Scientist: Let's start with the two chains. Here is the target, a response regulator receiver protein from Desulfovibrionaceae: MTSARVMIVEDEAITAMATGAMLKRLGHVVAASVSTGEAALEAFFRHAPDLVLMDIRLDGDMDGIETACRMRRESNVPVVFVTAYVDERTRRLAAEAGPLAFVAKPLDEYDLDALLGQLPEIQAR
And here is the starting binder, an 89-residue minibinder: MELREFLKEFAEKNPKARPKLEQIIMVLDEIYEEKAEKERGEKSDEEREELIEEFEQVMKSLQRVMKENGEGREEFRELIREWFREFMQ

Predicted complex (target, then binder):
């Protein structure tokens, strides 16, 4: 399995760091870790990640669903939504972004490894 | 008291905080593993600064969790200073 470059969009610092630690233990790289939708868009175009782990609820004016929609208009990047709770309305809105998956918090290493195994084959870096 | 022992005891007394404390423990384990690896190799100023910053973030999060669970005493601040000093040696 090749190493993936993963972007983390999460506004709680320890959660972001724990996700990064799990990625590193699985042999992957944190391409960027940001806390707002605006910063995520900026980092996304700069770093060109292989996967985006997106919290639906983010600080600021742009939530994770809108952020993912904007990314997906410009790229076929796989997006996984990570959230504490998803009601049916929120799930329907998020589906418009075409995510690879929805995953409930807390994200564990088994879930993360399974998600990374679903990625299209990536070029060696 | 050692930091890891403190965290486990705190989690036992405060079940609502256990999920966050387990994340903190995971992050700390990674930080200390990286610290041990770098102490065996070349020590760059950038690598040391990154580890220090990460440790600071963990201590800030721990302070927040403890405050939310009724802890905010001067004794706790002294423990954090001691843990920082030990990390820096």
């Amino acid at each position: 399995m090749t190493s993936a470059r993963v972007m983390i969009v999460e506004d709680e610092a320890i959660t972001a760091m724990a996700t990064g630690a799990m990625l590193k233990r699985l042999g992957h790289v944190v391409a960027a870790s940001v806390s707002t939708g605006e910063a995520a868009l900026e980092a996304f175009f700069r770093h060109a990640p292989d996967l985006v782990l997106m919290d639906i609820r983010l600080d600021g004016d742009m939530d994770g669903i809108e952020t993912a929609c904007r990314m997906r208009r410009e790229s076929n990047v796989p997006v996984v939504f990570v959230t504490a709770y998803v009601d049916e309305r929120t799930r329907r809105l998020a589906a418009e972004a075409g995510p690879l998956a929805f995953v409930a918090k807390p994200l564990d290493e088994y879930d993360l490894d399974a998600l990374l195994g679903q990625l299209p084959e990536i070029q060696a870096r | 008291m050692e930091l890891r022992e403190f965290l486990k005891e705190f989690a036992e007394k405060n079940p609502k905080a256990r999920p966050k404390l387990e994340q903190i423990i995971m992050v700390l384990d990674e930080i200390y593993e990286e610290k041990a690896e770098k102490e065996r190799g070349e020590k760059s100023d950038e690598e040391r600064e990154e580890l220090i910053e990460e440790f600071e973030q963990v201590m800030k999060s721990l302070q927040r969790v403890m405050k939310e669970n009724g802890e905010g005493r001067e004794e706790f601040r002294e423990l954090i200073r001691e843990w920082f000093r030990e990390f820096m040696q």
Where do they meet?

Colleague: Mostly along one target helix, from A13 to R25, with E12 in the loop just before it. I14, M17, A18, A21 and M22 offer a greasy surface, E12 adds a negative charge at one end, and K24 and R25 add positive charges at the other. The binder covers this with its helices 2 and 3. On helix 2, K20 pairs with the target's E12, E34 pairs with its K24, and I24, M26, V27 and E30 lie between them. On helix 3, E54, Q57, V58 and S61 reach I14 or M17. All of this, structures and outcomes alike, is computed; nothing here is a laboratory measurement.

Scientist: The first variant carries two mutations, E30K and E54N. E30 is on helix 2 against the target's A21, and E54 is on helix 3 against its M17. What happens?

Colleague: Predicted affinity is far lower, so the start remains the running best. The model no longer places either new side chain reliably, so the old contacts can't be counted on. E30K swaps a negative charge for a positive one near the target's K24 and R25, and repulsion there is a likely factor. Still, the two mutations come together, and nothing here separates their effects.

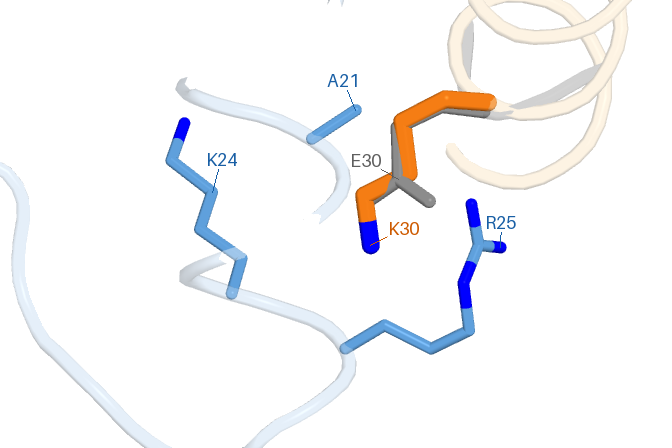
Close-up of E30K, with the old side chain in gray, the new one in orange and the target's A21, K24 and R25 in blue. Each close-up shows one of several predicted models, with close polar atoms joined by dashes; only those that persist from model to model count as bonds in the text.

Scientist: Next is V58I, on helix 3, where valine sits against the target's I14. It adds a single carbon. How does it do?

Colleague: Predicted affinity is lower, and the starting design stays in place. Valine's contact with I14 is no longer predicted with confidence once isoleucine replaces it. Both side chains are greasy, so polarity isn't the issue; the extra bulk may be more than this spot accommodates.

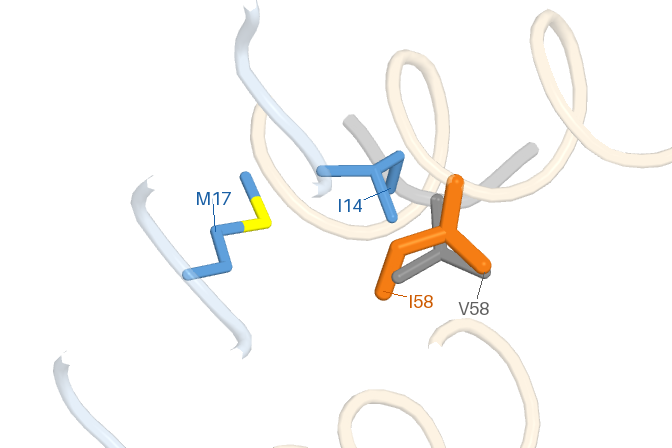
Close-up of V58I, with the target's I14 and M17.

Scientist: Now M26I, in the middle of helix 2. The methionine lies against the target's A18 and M22. What does isoleucine do?

Colleague: Predicted affinity is higher, so M26I is carried forward. Isoleucine meets the same two residues, A18 and M22, and keeps the position greasy, which suits that surface. The contact list doesn't show why it does better than methionine.

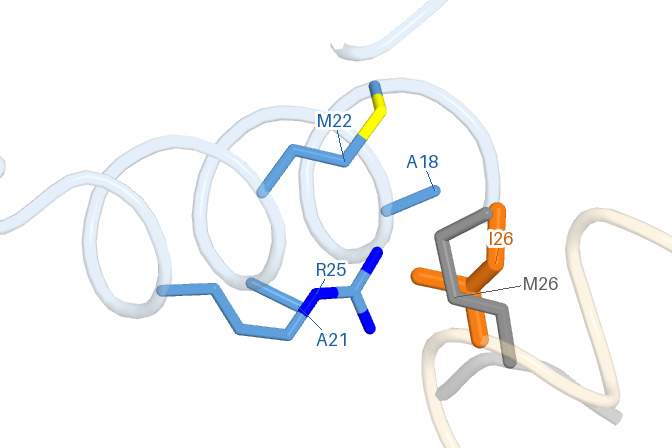
Close-up of M26I, with the target's A18, A21, M22 and R25.

Scientist: With I26 in place, consider I24Y, also on helix 2. I24 makes only light contact with the target's I14. Does a large aromatic ring help?

Colleague: Predicted affinity is far lower, and the running best is unchanged. The ring does make a firmer contact with I14, and the binder's V27 now reaches I14 too, but S61 on helix 3 loses its own contact there. Tyrosine is much bigger than isoleucine, so it may be crowding the neighbouring helix. More contact at one position isn't a gain if the rest of the interface pays for it.

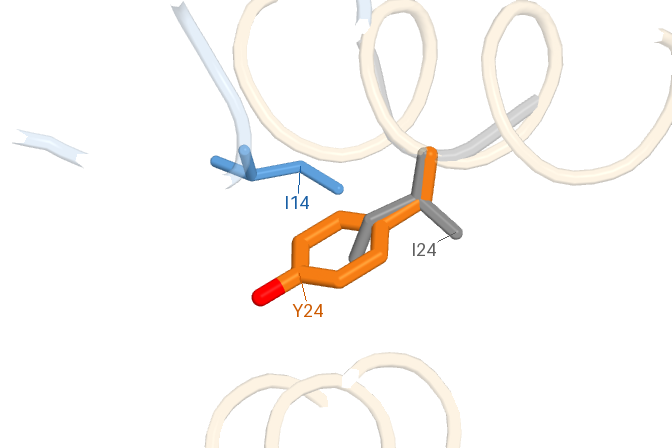
Close-up of I24Y, with the target's I14.

Scientist: V27W is another aromatic swap, one turn along helix 2. The valine touches the target's M17 and A18. And the tryptophan?

Colleague: Predicted affinity is far lower here as well, so V27 stays. The contacts with M17 and A18 are no longer reliably predicted. Tryptophan is greasy but far larger than valine, and size is the likely problem where the binder lies close to a small residue such as A18.

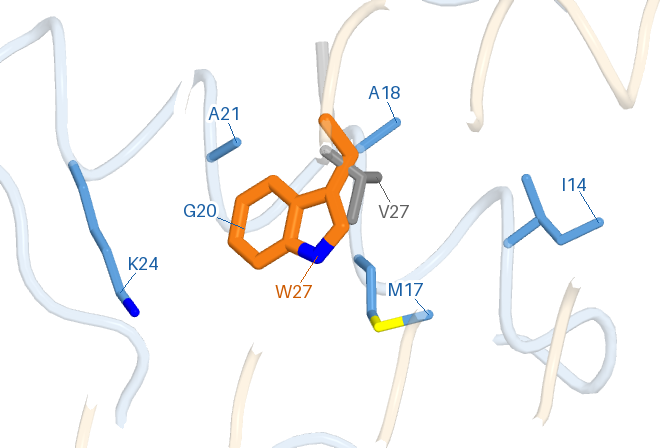
Close-up of V27W, with the target's I14, M17, A18, G20, A21 and K24.

Scientist: Back to position 26, with I26N. This replaces the new isoleucine, which faces the target's A18 and M22, with a polar side chain.

Colleague: Predicted affinity is far lower, and I26 is kept. The model can't settle on a placement for the asparagine, so the contacts with A18 and M22 are lost from the confident picture. A polar amide is a poor match for two greasy neighbours, which probably accounts for much of the drop.

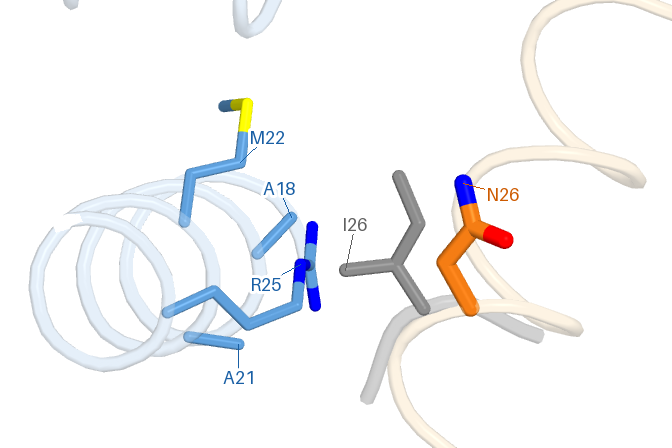
Close-up of I26N, with the target's A18, A21, M22 and R25.

Scientist: The next variant pairs E30D with K38Y, both on helix 2. In the running best, E30 rests against the target's A21 and forms a salt bridge with its K24, while K38 has no steady contact with the target. What is the result?

Colleague: Predicted affinity is higher, and both mutations join the running best. Aspartate is one carbon shorter than glutamate but carries the same negative charge, and it keeps both the A21 contact and the K24 salt bridge. Y38 still has no steady contact. The contacts are the same before and after, so they explain neither the gain nor which mutation brings it.

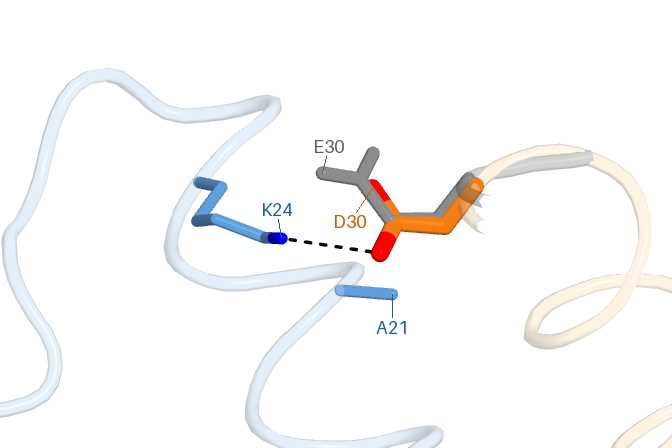
Close-up of E30D, with the target's A21 and K24.

Scientist: What about I26M, which puts the original methionine back at position 26, now alongside D30 and Y38?

Colleague: Predicted affinity is lower, so isoleucine stays. Methionine touches A18 and M22 as before and adds A21, yet elsewhere on helix 2 the binder's Q23 loses its hydrogen bond to the target's T15. That loss may outweigh the extra greasy contact. It also agrees with the earlier swap: in both backgrounds, isoleucine is favored over methionine here.

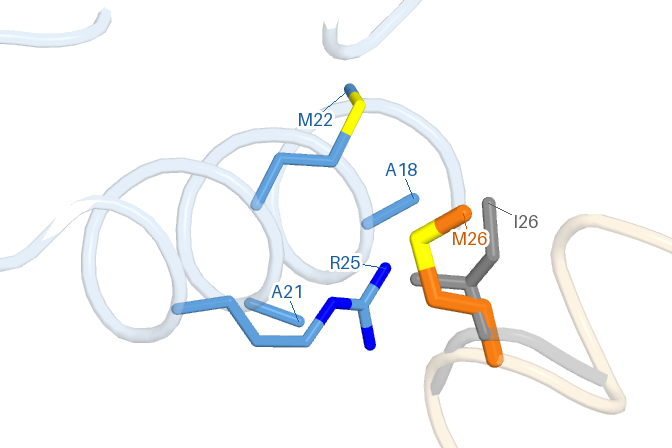
Close-up of I26M, with the target's A18, A21, M22 and R25.

Scientist: Over to helix 3 and Q57N. Q57 has only slight contact with the target's A13, I14 and M17. Asparagine has the same amide on a shorter arm.

Colleague: Predicted affinity is lower, and Q57 stays for now. The shorter side chain still grazes I14 and M17 but no longer reaches A13, and the hydrogen bond between the binder's Q23 and the target's T15 disappears as well. Reduced reach is a plausible reason, though the contacts at 57 are weak to begin with.

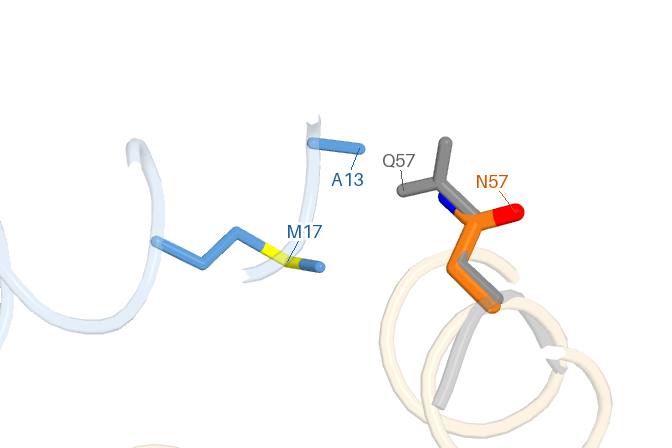
Close-up of Q57N, with the target's A13 and M17.

Scientist: Q23 keeps coming up, so take Q23V. The glutamine hydrogen-bonds to the target's T15 and also lies against T15 and A18. Valine is greasy and can't form that bond.

Colleague: Predicted affinity is far lower, and Q23 is retained. Valine turns up against I14 instead, the hydrogen bond to T15 is gone, and K20 loses its salt bridge with the target's E12. Removing a polar group that has a polar partner is the likeliest cause, and the lost salt bridge may add to it.

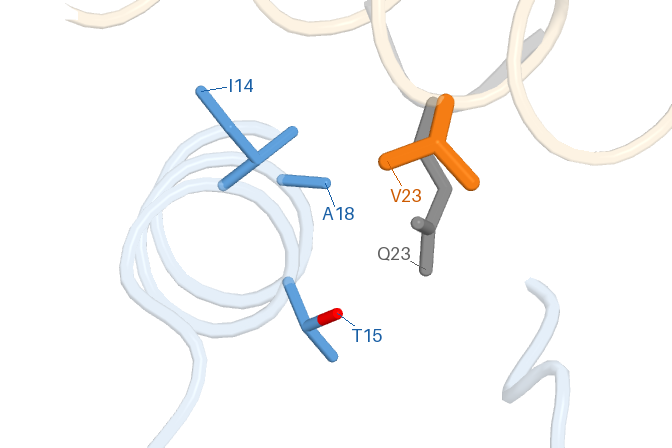
Close-up of Q23V, with the target's I14, T15 and A18.

Scientist: Position 57 again, this time Q57I. It trades the amide for a greasy side chain near the target's A13, I14 and M17. Where does it land?

Colleague: Predicted affinity is higher, so I57 becomes part of the running best. It makes the same light contacts with A13, I14 and M17, and the binder's K20 now also lies against I14. A greasy side chain suits these greasy neighbours better than an amide does, which is a reasonable explanation but not a proven one.

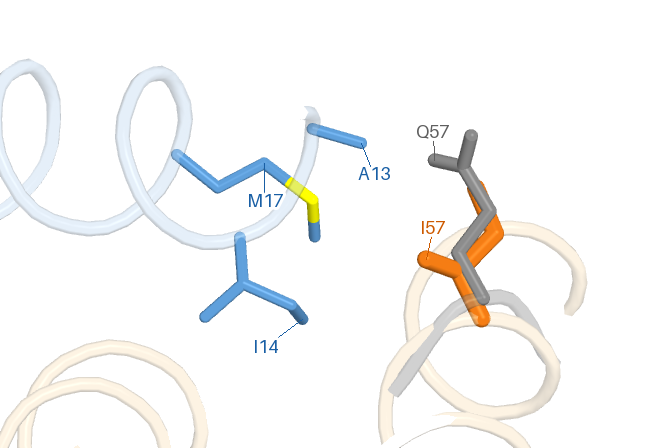
Close-up of Q57I, with the target's A13, I14 and M17.

Scientist: V58I returns on this new background, together with R81K. R81 is on helix 4, with no steady contact with the target, and V58 still faces I14. Does the changed setting matter?

Colleague: Predicted affinity is lower, and neither mutation is kept. This time I58 is placed clearly and touches both I14 and M17, but the binder's Q23 loses its contact with T15. The extra bulk may be disturbing that neighbour. R81K comes along too, so the drop can't be pinned on V58I, although V58I alone also lowers predicted affinity in the starting design.

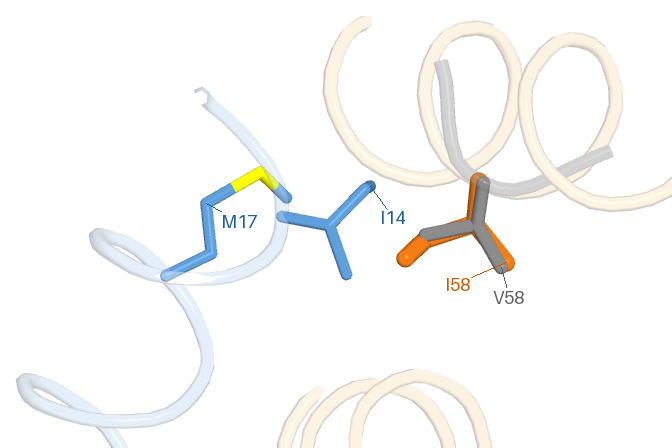
Close-up of V58I, with the target's I14 and M17.

Scientist: Then R73T, in a loop with no steady contact with the target. It removes a positive charge.

Colleague: Predicted affinity is essentially unchanged, so R73 stays. Threonine has no steady contact either, which fits a position away from the interface.

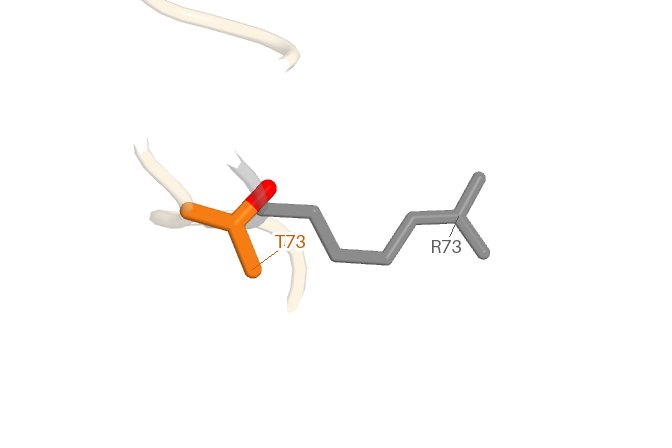
Close-up of R73T, with the old binder laid onto the new pose and no target residue close enough to be drawn.

Scientist: And P19A? It sits on helix 2, right beside K20, but P19 itself has no steady contact with the target.

Colleague: Predicted affinity is about level with the running best, which keeps its proline. Alanine doesn't reach the target either, so there is little at the interface for this mutation to alter.

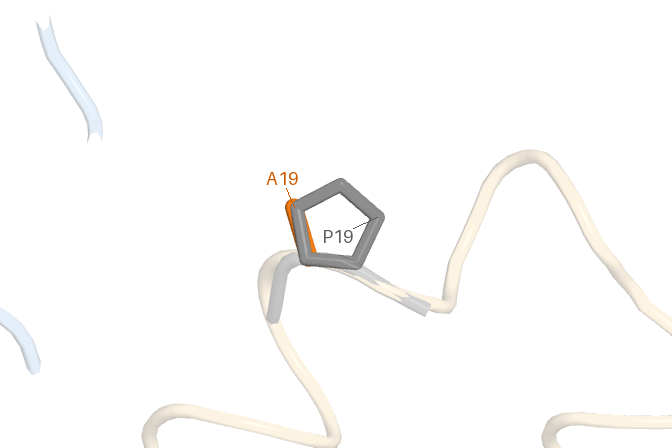
Close-up of P19A, with no target residue close enough to be drawn.

Scientist: How about G41R, which puts a long, positively charged side chain in a loop where glycine has no steady contact?

Colleague: Predicted affinity barely moves, and G41 stays. Despite its length, the arginine finds no steady partner on the target.

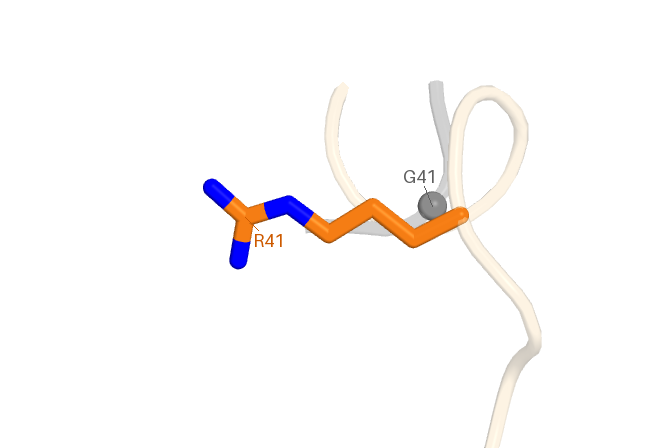
Close-up of G41R, with no target residue close enough to be drawn.

Scientist: Y38V replaces the tyrosine that came in alongside D30. Is that ring doing anything?

Colleague: Predicted affinity is about the same, so Y38 stays. Neither side chain has a steady contact with the target. The ring itself seems to matter little, but valine isn't the original lysine, so this doesn't settle what K38Y contributes.

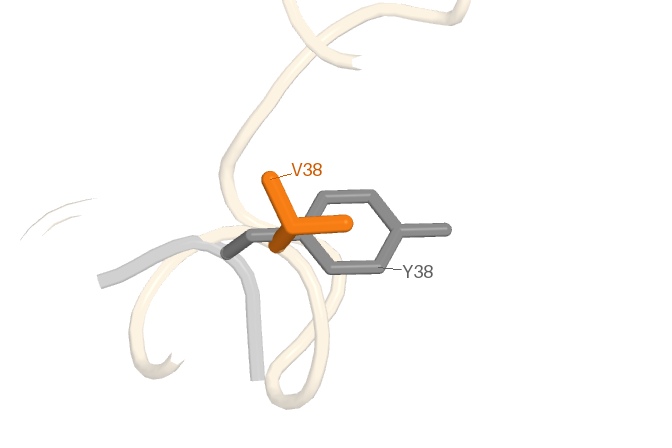
Close-up of Y38V, with no target residue close enough to be drawn.

Scientist: So which design comes out on top?

Colleague: The one carrying M26I, E30D, K38Y and Q57I, with predicted affinity far higher than the start. Its sequence: MELREFLKEFAEKNPKARPKLEQIIIVLDDIYEEKAEYERGEKSDEEREELIEEFEIVMKSLQRVMKENGEGREEFRELIREWFREFMQ
Its interface is confidently predicted. K20 and Q23 hold the target's E12 and T15, I26 and V27 cover M17, A18 and M22, and D30 and E34 both pair with K24. From helix 3, E54 meets M17, while V58 and S61 meet I14.

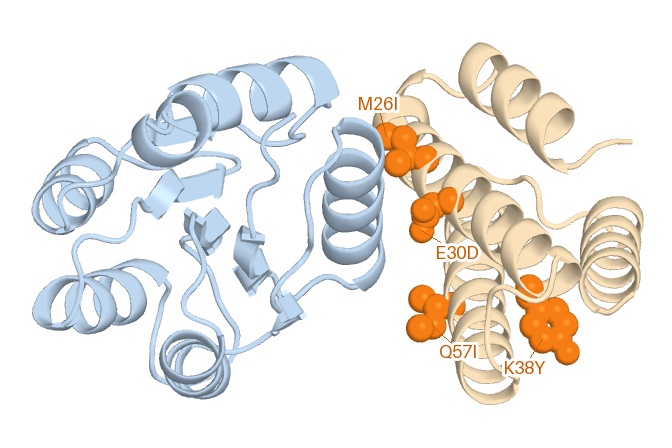
The whole final complex, target in pale blue and binder in pale orange, with the side chains that differ from the start as orange spheres.

Scientist: What does this target want from a binder, then?

Colleague: The predictions favor a snug, greasy centre with matched polar contacts around it. At 26, facing A18 and M22, they favor isoleucine over methionine, and asparagine does badly. At 27, valine is far better than tryptophan, and at 24, isoleucine is far better than tyrosine, so avoid big aromatics at both. At 58, valine looks safer than isoleucine, though one of the two tests includes a second mutation. At 57, isoleucine beats glutamine, and asparagine falls below glutamine.

Around that centre, keep glutamine at 23 for T15, and keep K20 opposite E12. At 30, a negative charge suits K24; aspartate works there, but its gain is shared with K38Y, and the lysine failure is shared with E54N. E34 also pairs with K24, though no variant tests it. The changes tried at 19, 38, 41 and 73, away from the contacts, leave predicted affinity about where it is, so the interface is the better place to look for gains.